Engineer: The target is a DUF971 domain-containing protein from a Planctomycetota bacterium, possibly just one domain of it: MSEERTRPTGLEKVDDATIAITWADGKRLLYPVDRLRAKCPCATCVDEMTGAVLVNYDDVRGTGFKKITPVGNYAFQILFSDGHDTGFFTYRRLRGLGEAWAENAEILKEPDSPPQT

The starting design is a 64-residue minibinder: SEIEITVKELEEFQKKHPEIYEEIKDKLEEAAEKIKAGKVTMIIFLIEFEGQPITIYLDPDDNQ

Computed backbone of the complex, before any changes:
């Protein structure tokens, strides 16, 4: 609750492909939605036994979202446009992703930057 | 708790919840301008008021 870097204060739909989260420390970070879809932490997307990522970004490129719902004090649940809704993105995870992606202009500037394989 | 309002309902929201409104007044007004300008279509505010988490959804007017 008092950890400002991991407490969101607002969320905006910037366009069909991007959301912005404003954090209590004043940072505004951008999140390509299809990148979030590729990073979904649920058991369908990440093997629970090995930690292996089961989702390829090329398979989810262009995915948007239908609804975002806060869950408790710790996560957003995202209903993606492909119907996937089983992933809970903790605020801590979202802060880490947003900071990492902010340092990668290729991720932020293109809705279709999958060739970074 | 959750509160869902449209841009037109901001004055009513201010009257009904003046202490909450004052806490996020500048952000609410900025968000309303973005929605009116068509720059965003959904904004969610997450605040804590009197020890309680409150989620505020700000939507465009008129089922647009």
């Amino acid at each position: 609750m008092s950890e400002e870097r991991t407490r969101p204060t607002g969320l905006e739909k910037v366009d069909d492909a991007t959301i912005a989260i404003t954090w209590a420390d004043g940072k505004r970070l951008l999140y390509p939605v299809d990148r979030l879809r590729a990073k979904c932490p649920c058991a369908t997307c990440v093997d629970e036994m090995t930690g292996a990522v089961l989702v390829n970004y090329d398979d989810v490129r262009g995915t948007g979202f239908k609804k975002i719902t806060p869950v408790g004090n710790y996560a957003f649940q995202i209903l993606f446009s492909d119907g996937h809704d089983t992933g809970f993105f903790t605020y801590r995870r979202l802060r880490g992703l947003g900071e990492a992606w902010a340092e990668n202009a290729e991720i932020l500037k293109e809705p279709d930057s999958p060739p970074q394989t | 708790s959750e509160i869902e309002i449209t841009v037109k309902e901001l004055e009513e929201f201010q009257k009904k919840h003046p202490e909450i409104y004052e806490e996020i007044k500048d952000k609410l007004e900025e968000a309303a301008e973005k929605i009116k300008a068509g720059k965003v279509t959904m904004i969610i505010f997450l605040i804590e008021f009197e020890g309680q988490p409150i989620t505020i959804y700000l939507d465009p007017d008129d089922n647009q």

How does it sit?

Analyst: Its second strand pairs with a target strand. Binder M42, I44 and L46 make backbone hydrogen bonds to target K13, L11 and T9, respectively, and pack against them. M42 also reaches target F65, and L46 reaches P70 and F76. Binder V40, I43 and T55 rest on target K13, E12 and P70, respectively. From the binder's second helix, K34 forms a salt bridge with target E12, close to the like-charged R28. All structures and binding outcomes here are computed, and none is measured.

Engineer: With that design as the template, what does I44V+L46V do?

Analyst: The modelled interaction gets weaker, and no reliable pose emerges. Valine is shorter than either original, so it may not reach as well to target L11 from position 44, or to P70 and F76 from position 46.

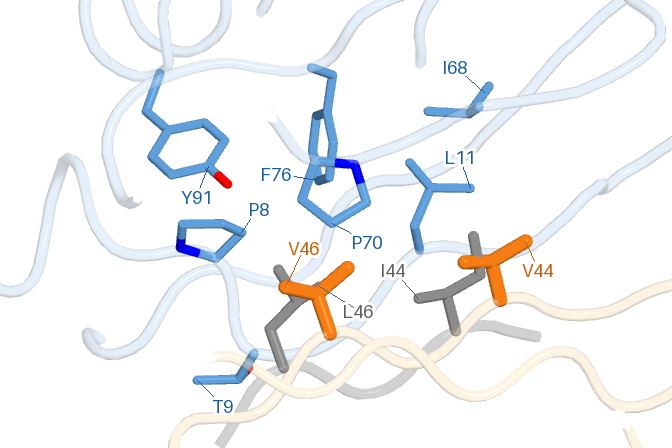
I44V+L46V near target L11, P70 and F76, with old side chains gray, new ones orange and target residues blue. Each close-up shows one of several predicted models, with close polar atoms joined by dashes; a bond that most other predictions lack is treated as absent in the text.

Engineer: What about L46A+E48K?

Analyst: It weakens the modelled interaction and leaves the placement uncertain. Binder E48 has no lasting target contact, so removing most of L46's hydrophobic side chain is the likelier cause, though the charge reversal could contribute.

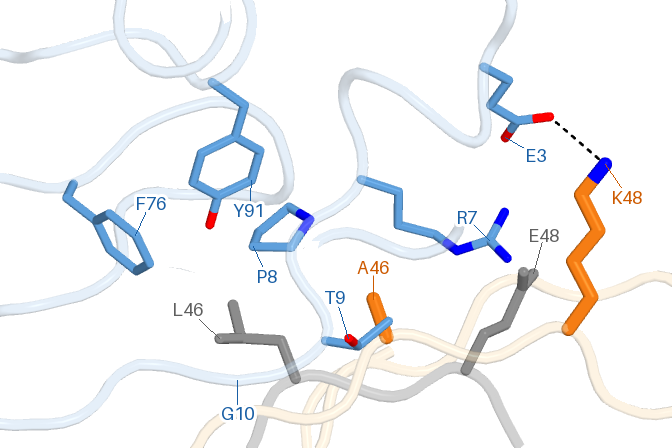
L46A+E48K with target R7, T9 and F76.

Engineer: And I44Y+L46V?

Analyst: The modelled interaction is weaker, with no dependable pose. Tyrosine puts a bulky ring where isoleucine meets target L11, while valine shortens the reach toward F76. Either could spoil the fit.

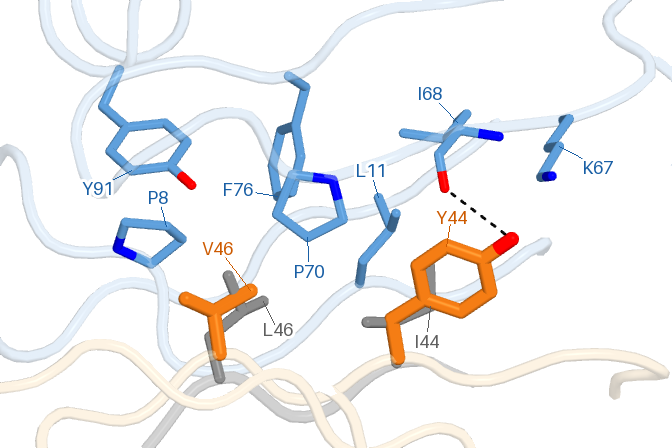
I44Y+L46V with target L11, P70 and F76.

Engineer: How does I44V+L46N fare?

Analyst: This mutant has a weaker modelled interaction and no settled position. Asparagine is near leucine's size but polar, probably a poor match for target P70 and F76. The valine also offers L11 less surface.

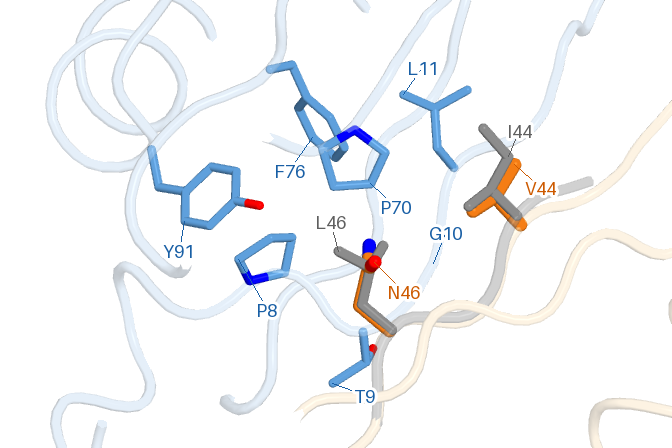
I44V+L46N laid onto the template's pose, with target L11, P70 and F76.

Engineer: What comes of I44E+L46M?

Analyst: The modelled interaction weakens, and the docking is unresolved. Methionine keeps position 46 hydrophobic, but glutamate brings a charge against target L11, which may be costly to bury. The template is still the starting design.

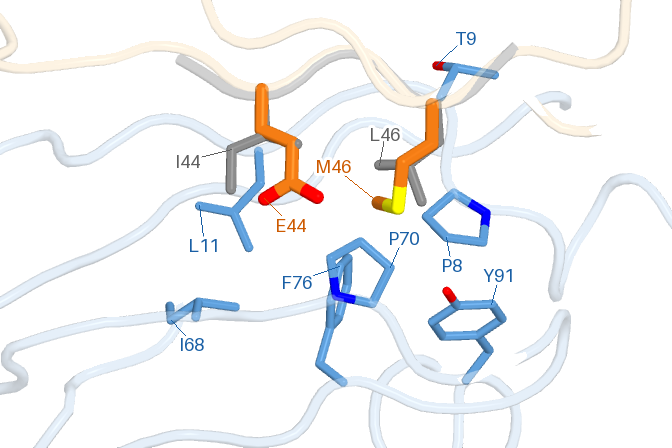
I44E+L46M laid onto the template's pose, with target L11, P70 and F76.

Engineer: What does K27R+K34R do?

Analyst: The modelled interaction gets stronger, and this becomes the template. In the binder's second helix, K27 only grazes target T9, whereas R27 hydrogen-bonds to its backbone, plausibly helped by arginine's reach and extra donors. R34 keeps the E12 salt bridge, and binder L46 adds packing on target G10. The new bond suggests R27 matters more, but neither mutation appears alone.

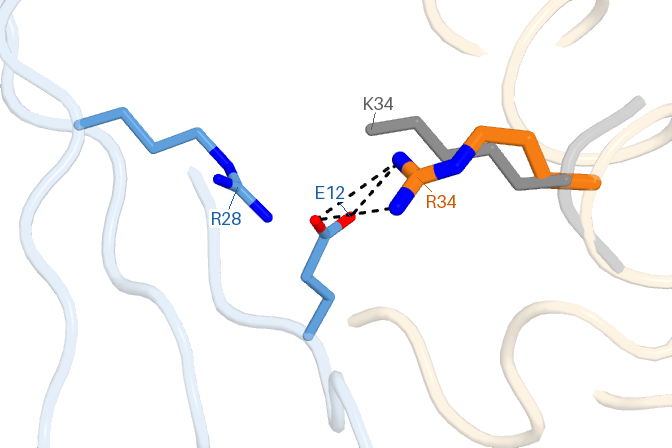
K34R with target E12 and R28.

Engineer: And L46P+Y57F?

Analyst: The modelled interaction becomes much weaker, with no trustworthy pose. Proline lacks a backbone NH and fits strands poorly, so it probably disrupts the pairing with target T9. Y57, on the binder's third strand, only brushes target I68, T69 and P70, making it the lesser suspect.

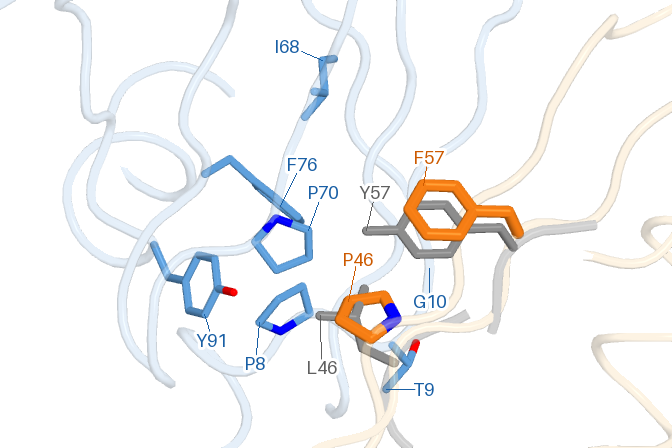
L46P+Y57F with target T9, I68, P70 and F76.

Engineer: What about R34D+Y57F?

Analyst: The result is a weaker modelled interaction. Binder F57 now packs on target P70, but D34 replaces the salt bridge with a negative charge beside target E12. That repulsion probably outweighs any packing gained.

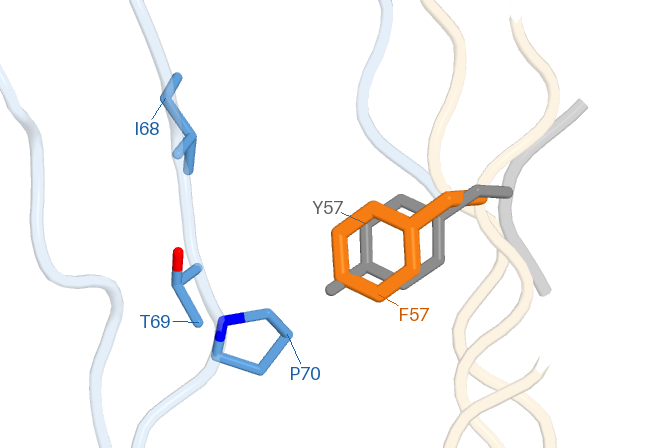
Y57F with target I68, T69 and P70.

Engineer: How about M42N+L46F?

Analyst: It makes the modelled interaction weaker and the binding mode unclear. Asparagine is shorter and more polar than the methionine lying on target K13 and F65. Phenylalanine is hydrophobic, but may be the wrong shape for leucine's place. The template stays.

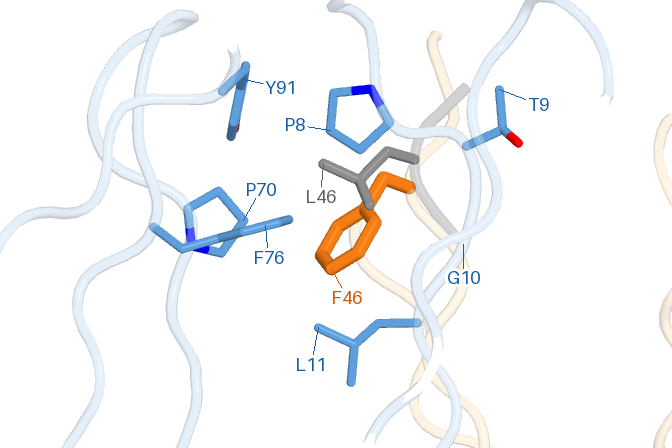
L46F with target T9, G10, P70 and F76.

Engineer: What happens with R34K+T41K?

Analyst: The modelled interaction strengthens, and both mutations carry forward. The restored K34 still bridges to target E12. On the binder's pairing strand, T41 hardly meets target K13, but K41 makes a backbone hydrogen bond to it and packs on K13 and D15. A long, positive side chain plausibly suits that acidic neighbor. Binder V40 also gains target V14, while M42 loses F65.

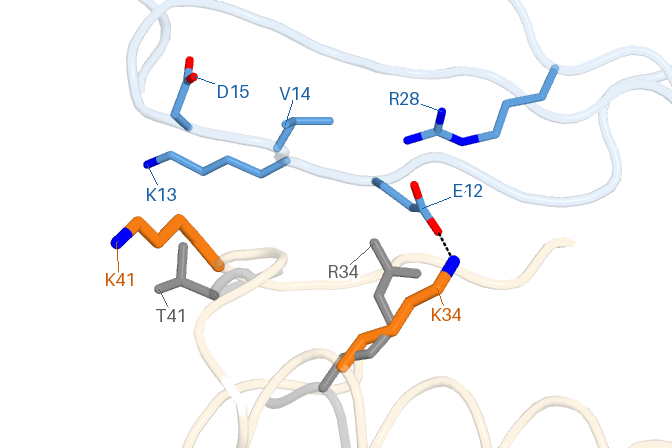
R34K+T41K with target E12, K13, D15 and R28.

Engineer: And R27E+L46H?

Analyst: The modelled interaction is far weaker, and the binder has no clear placement. Glutamate cannot donate arginine's hydrogen bond to the target T9 backbone, and histidine brings a polar ring toward P70 and F76. Both changes may loosen the same end of the interface.

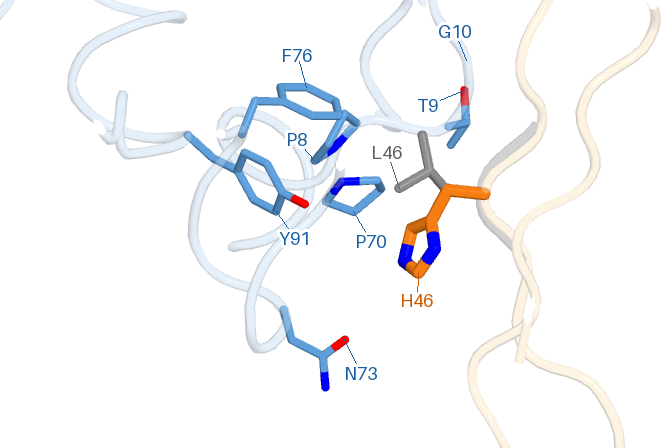
L46H laid onto the template's pose, with target T9, P70 and F76.

Engineer: What does K16E+K41T do?

Analyst: It weakens the modelled interaction greatly. Binder T41 keeps the backbone bond to target K13, so that bond does not require lysine. However, the packing on K13 and D15 goes, as does binder V40's contact with V14. This points to the lysine side chain being useful. Position 16, in the binder's first helix, has no persistent target contact either way, but its charge reversal could still matter.

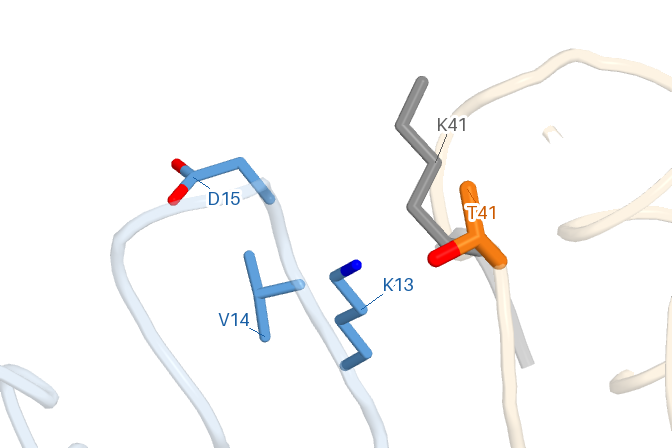
K41T with target K13, V14 and D15.

Engineer: What about F45G+L46W?

Analyst: The modelled interaction gets much weaker. Binder W46 packs on target P8, G10, L11, P70 and F76, yet the backbone bond to T9 disappears, along with R27's bond there. The large ring may push the strands apart. Glycine may also destabilize the binder's strand, even though F45 only skims target T9. Wider contact is not necessarily a better fit.

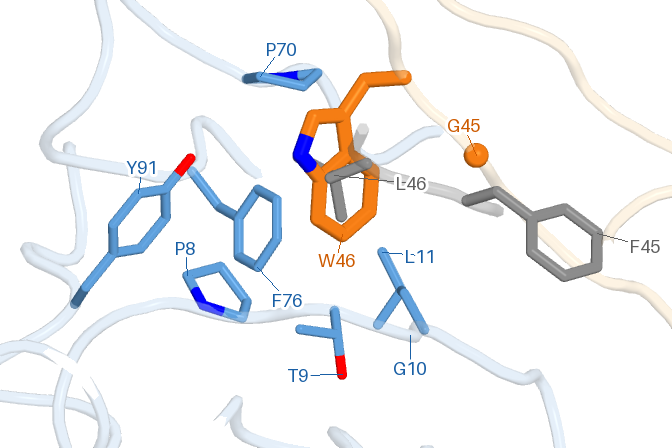
F45G+L46W with target P8, T9, L11, P70 and F76.

Engineer: How does K34Y+K39R fare?

Analyst: Its modelled interaction is far weaker. Binder Y34 holds no target contact, so the E12 salt bridge is gone, and binder V40 loses the packing it has by now on E12. In the binder's loop, K39 just brushes target V14, while R39 packs on the terminal T117. As with D34, losing the positive charge at 34 is a likely cause.

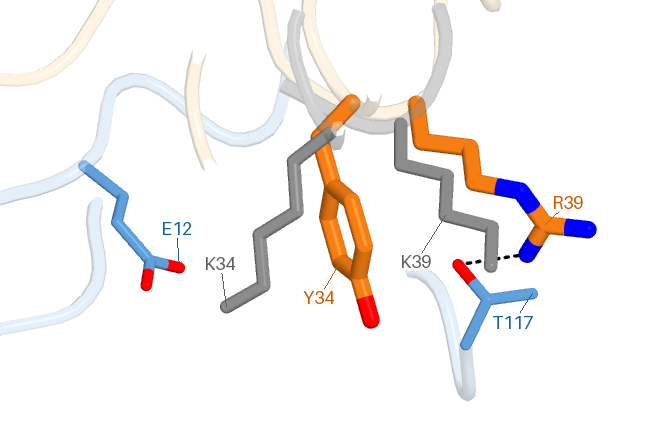
K34Y+K39R with target E12 and T117.

Engineer: And E4N+V40I?

Analyst: The modelled interaction grows stronger, making this the template. Binder I40 packs on target E12 and V14 just as valine does, perhaps more snugly, and binder R27 adds packing on T9. Position 4, in the binder's first strand, stays out of steady contact. These small shifts do not clearly explain the gain.

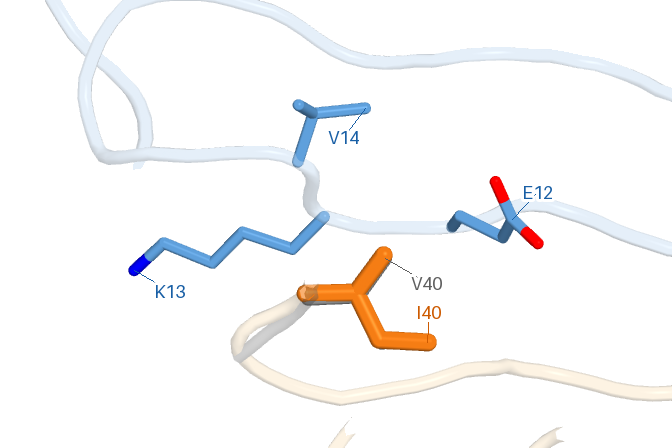
V40I with target E12, K13 and V14.

Engineer: What does I43V+I44R do?

Analyst: The modelled interaction weakens sharply, and no convincing pose remains. Valine trims the binder side chain resting on target E12, and arginine puts a long, charged group against hydrophobic L11, probably the greater disturbance.

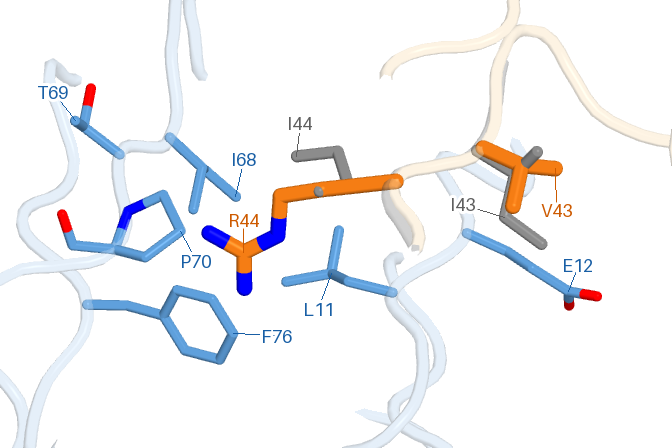
I43V+I44R laid onto the template's pose, with target L11, E12 and P70.

Engineer: Which design comes out best overall?

Analyst: The one carrying E4N+K27R+V40I+T41K relative to the start. Its modelled interaction is much stronger, and its interface is confidently predicted: SEINITVKELEEFQKKHPEIYEEIKDRLEEAAEKIKAGKIKMIIFLIEFEGQPITIYLDPDDNQ

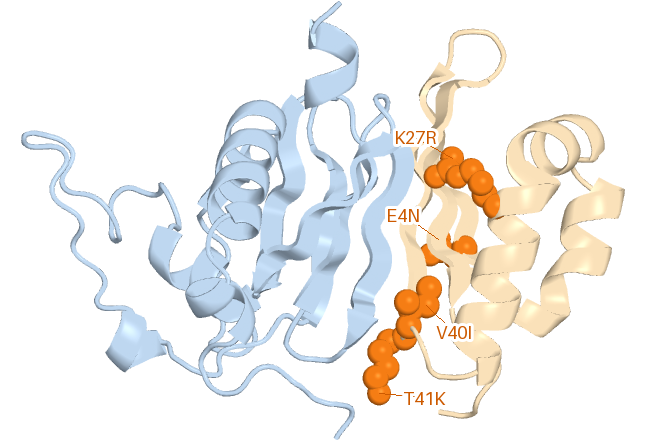
The final complex, with the target pale blue, the binder pale orange and side chains that differ from the start as orange spheres.

Engineer: What does this target want from a binder?

Analyst: The predictions favor a strand paired with target T9, L11 and K13 through the backbone of binder positions 41, 42, 44 and 46. They favor medium-sized hydrophobic side chains along it: M42 on target K13, I43 on E12, I44 on L11, and L46 on P70 and F76, with binder T55 also resting on P70. Around that strand, they favor binder arginine at 27 for the T9 backbone, lysine or arginine at 34 for E12, isoleucine at 40 beside V14, and lysine at 41 beside D15.

They disfavor an acidic or uncharged residue at 34, proline or glycine in the pairing strand, and smaller, aromatic, polar or charged replacements at 44 and 46. Every mutant that alters I44 or L46 has a weaker modelled interaction, though mutations always come in pairs, so each single preference remains an inference.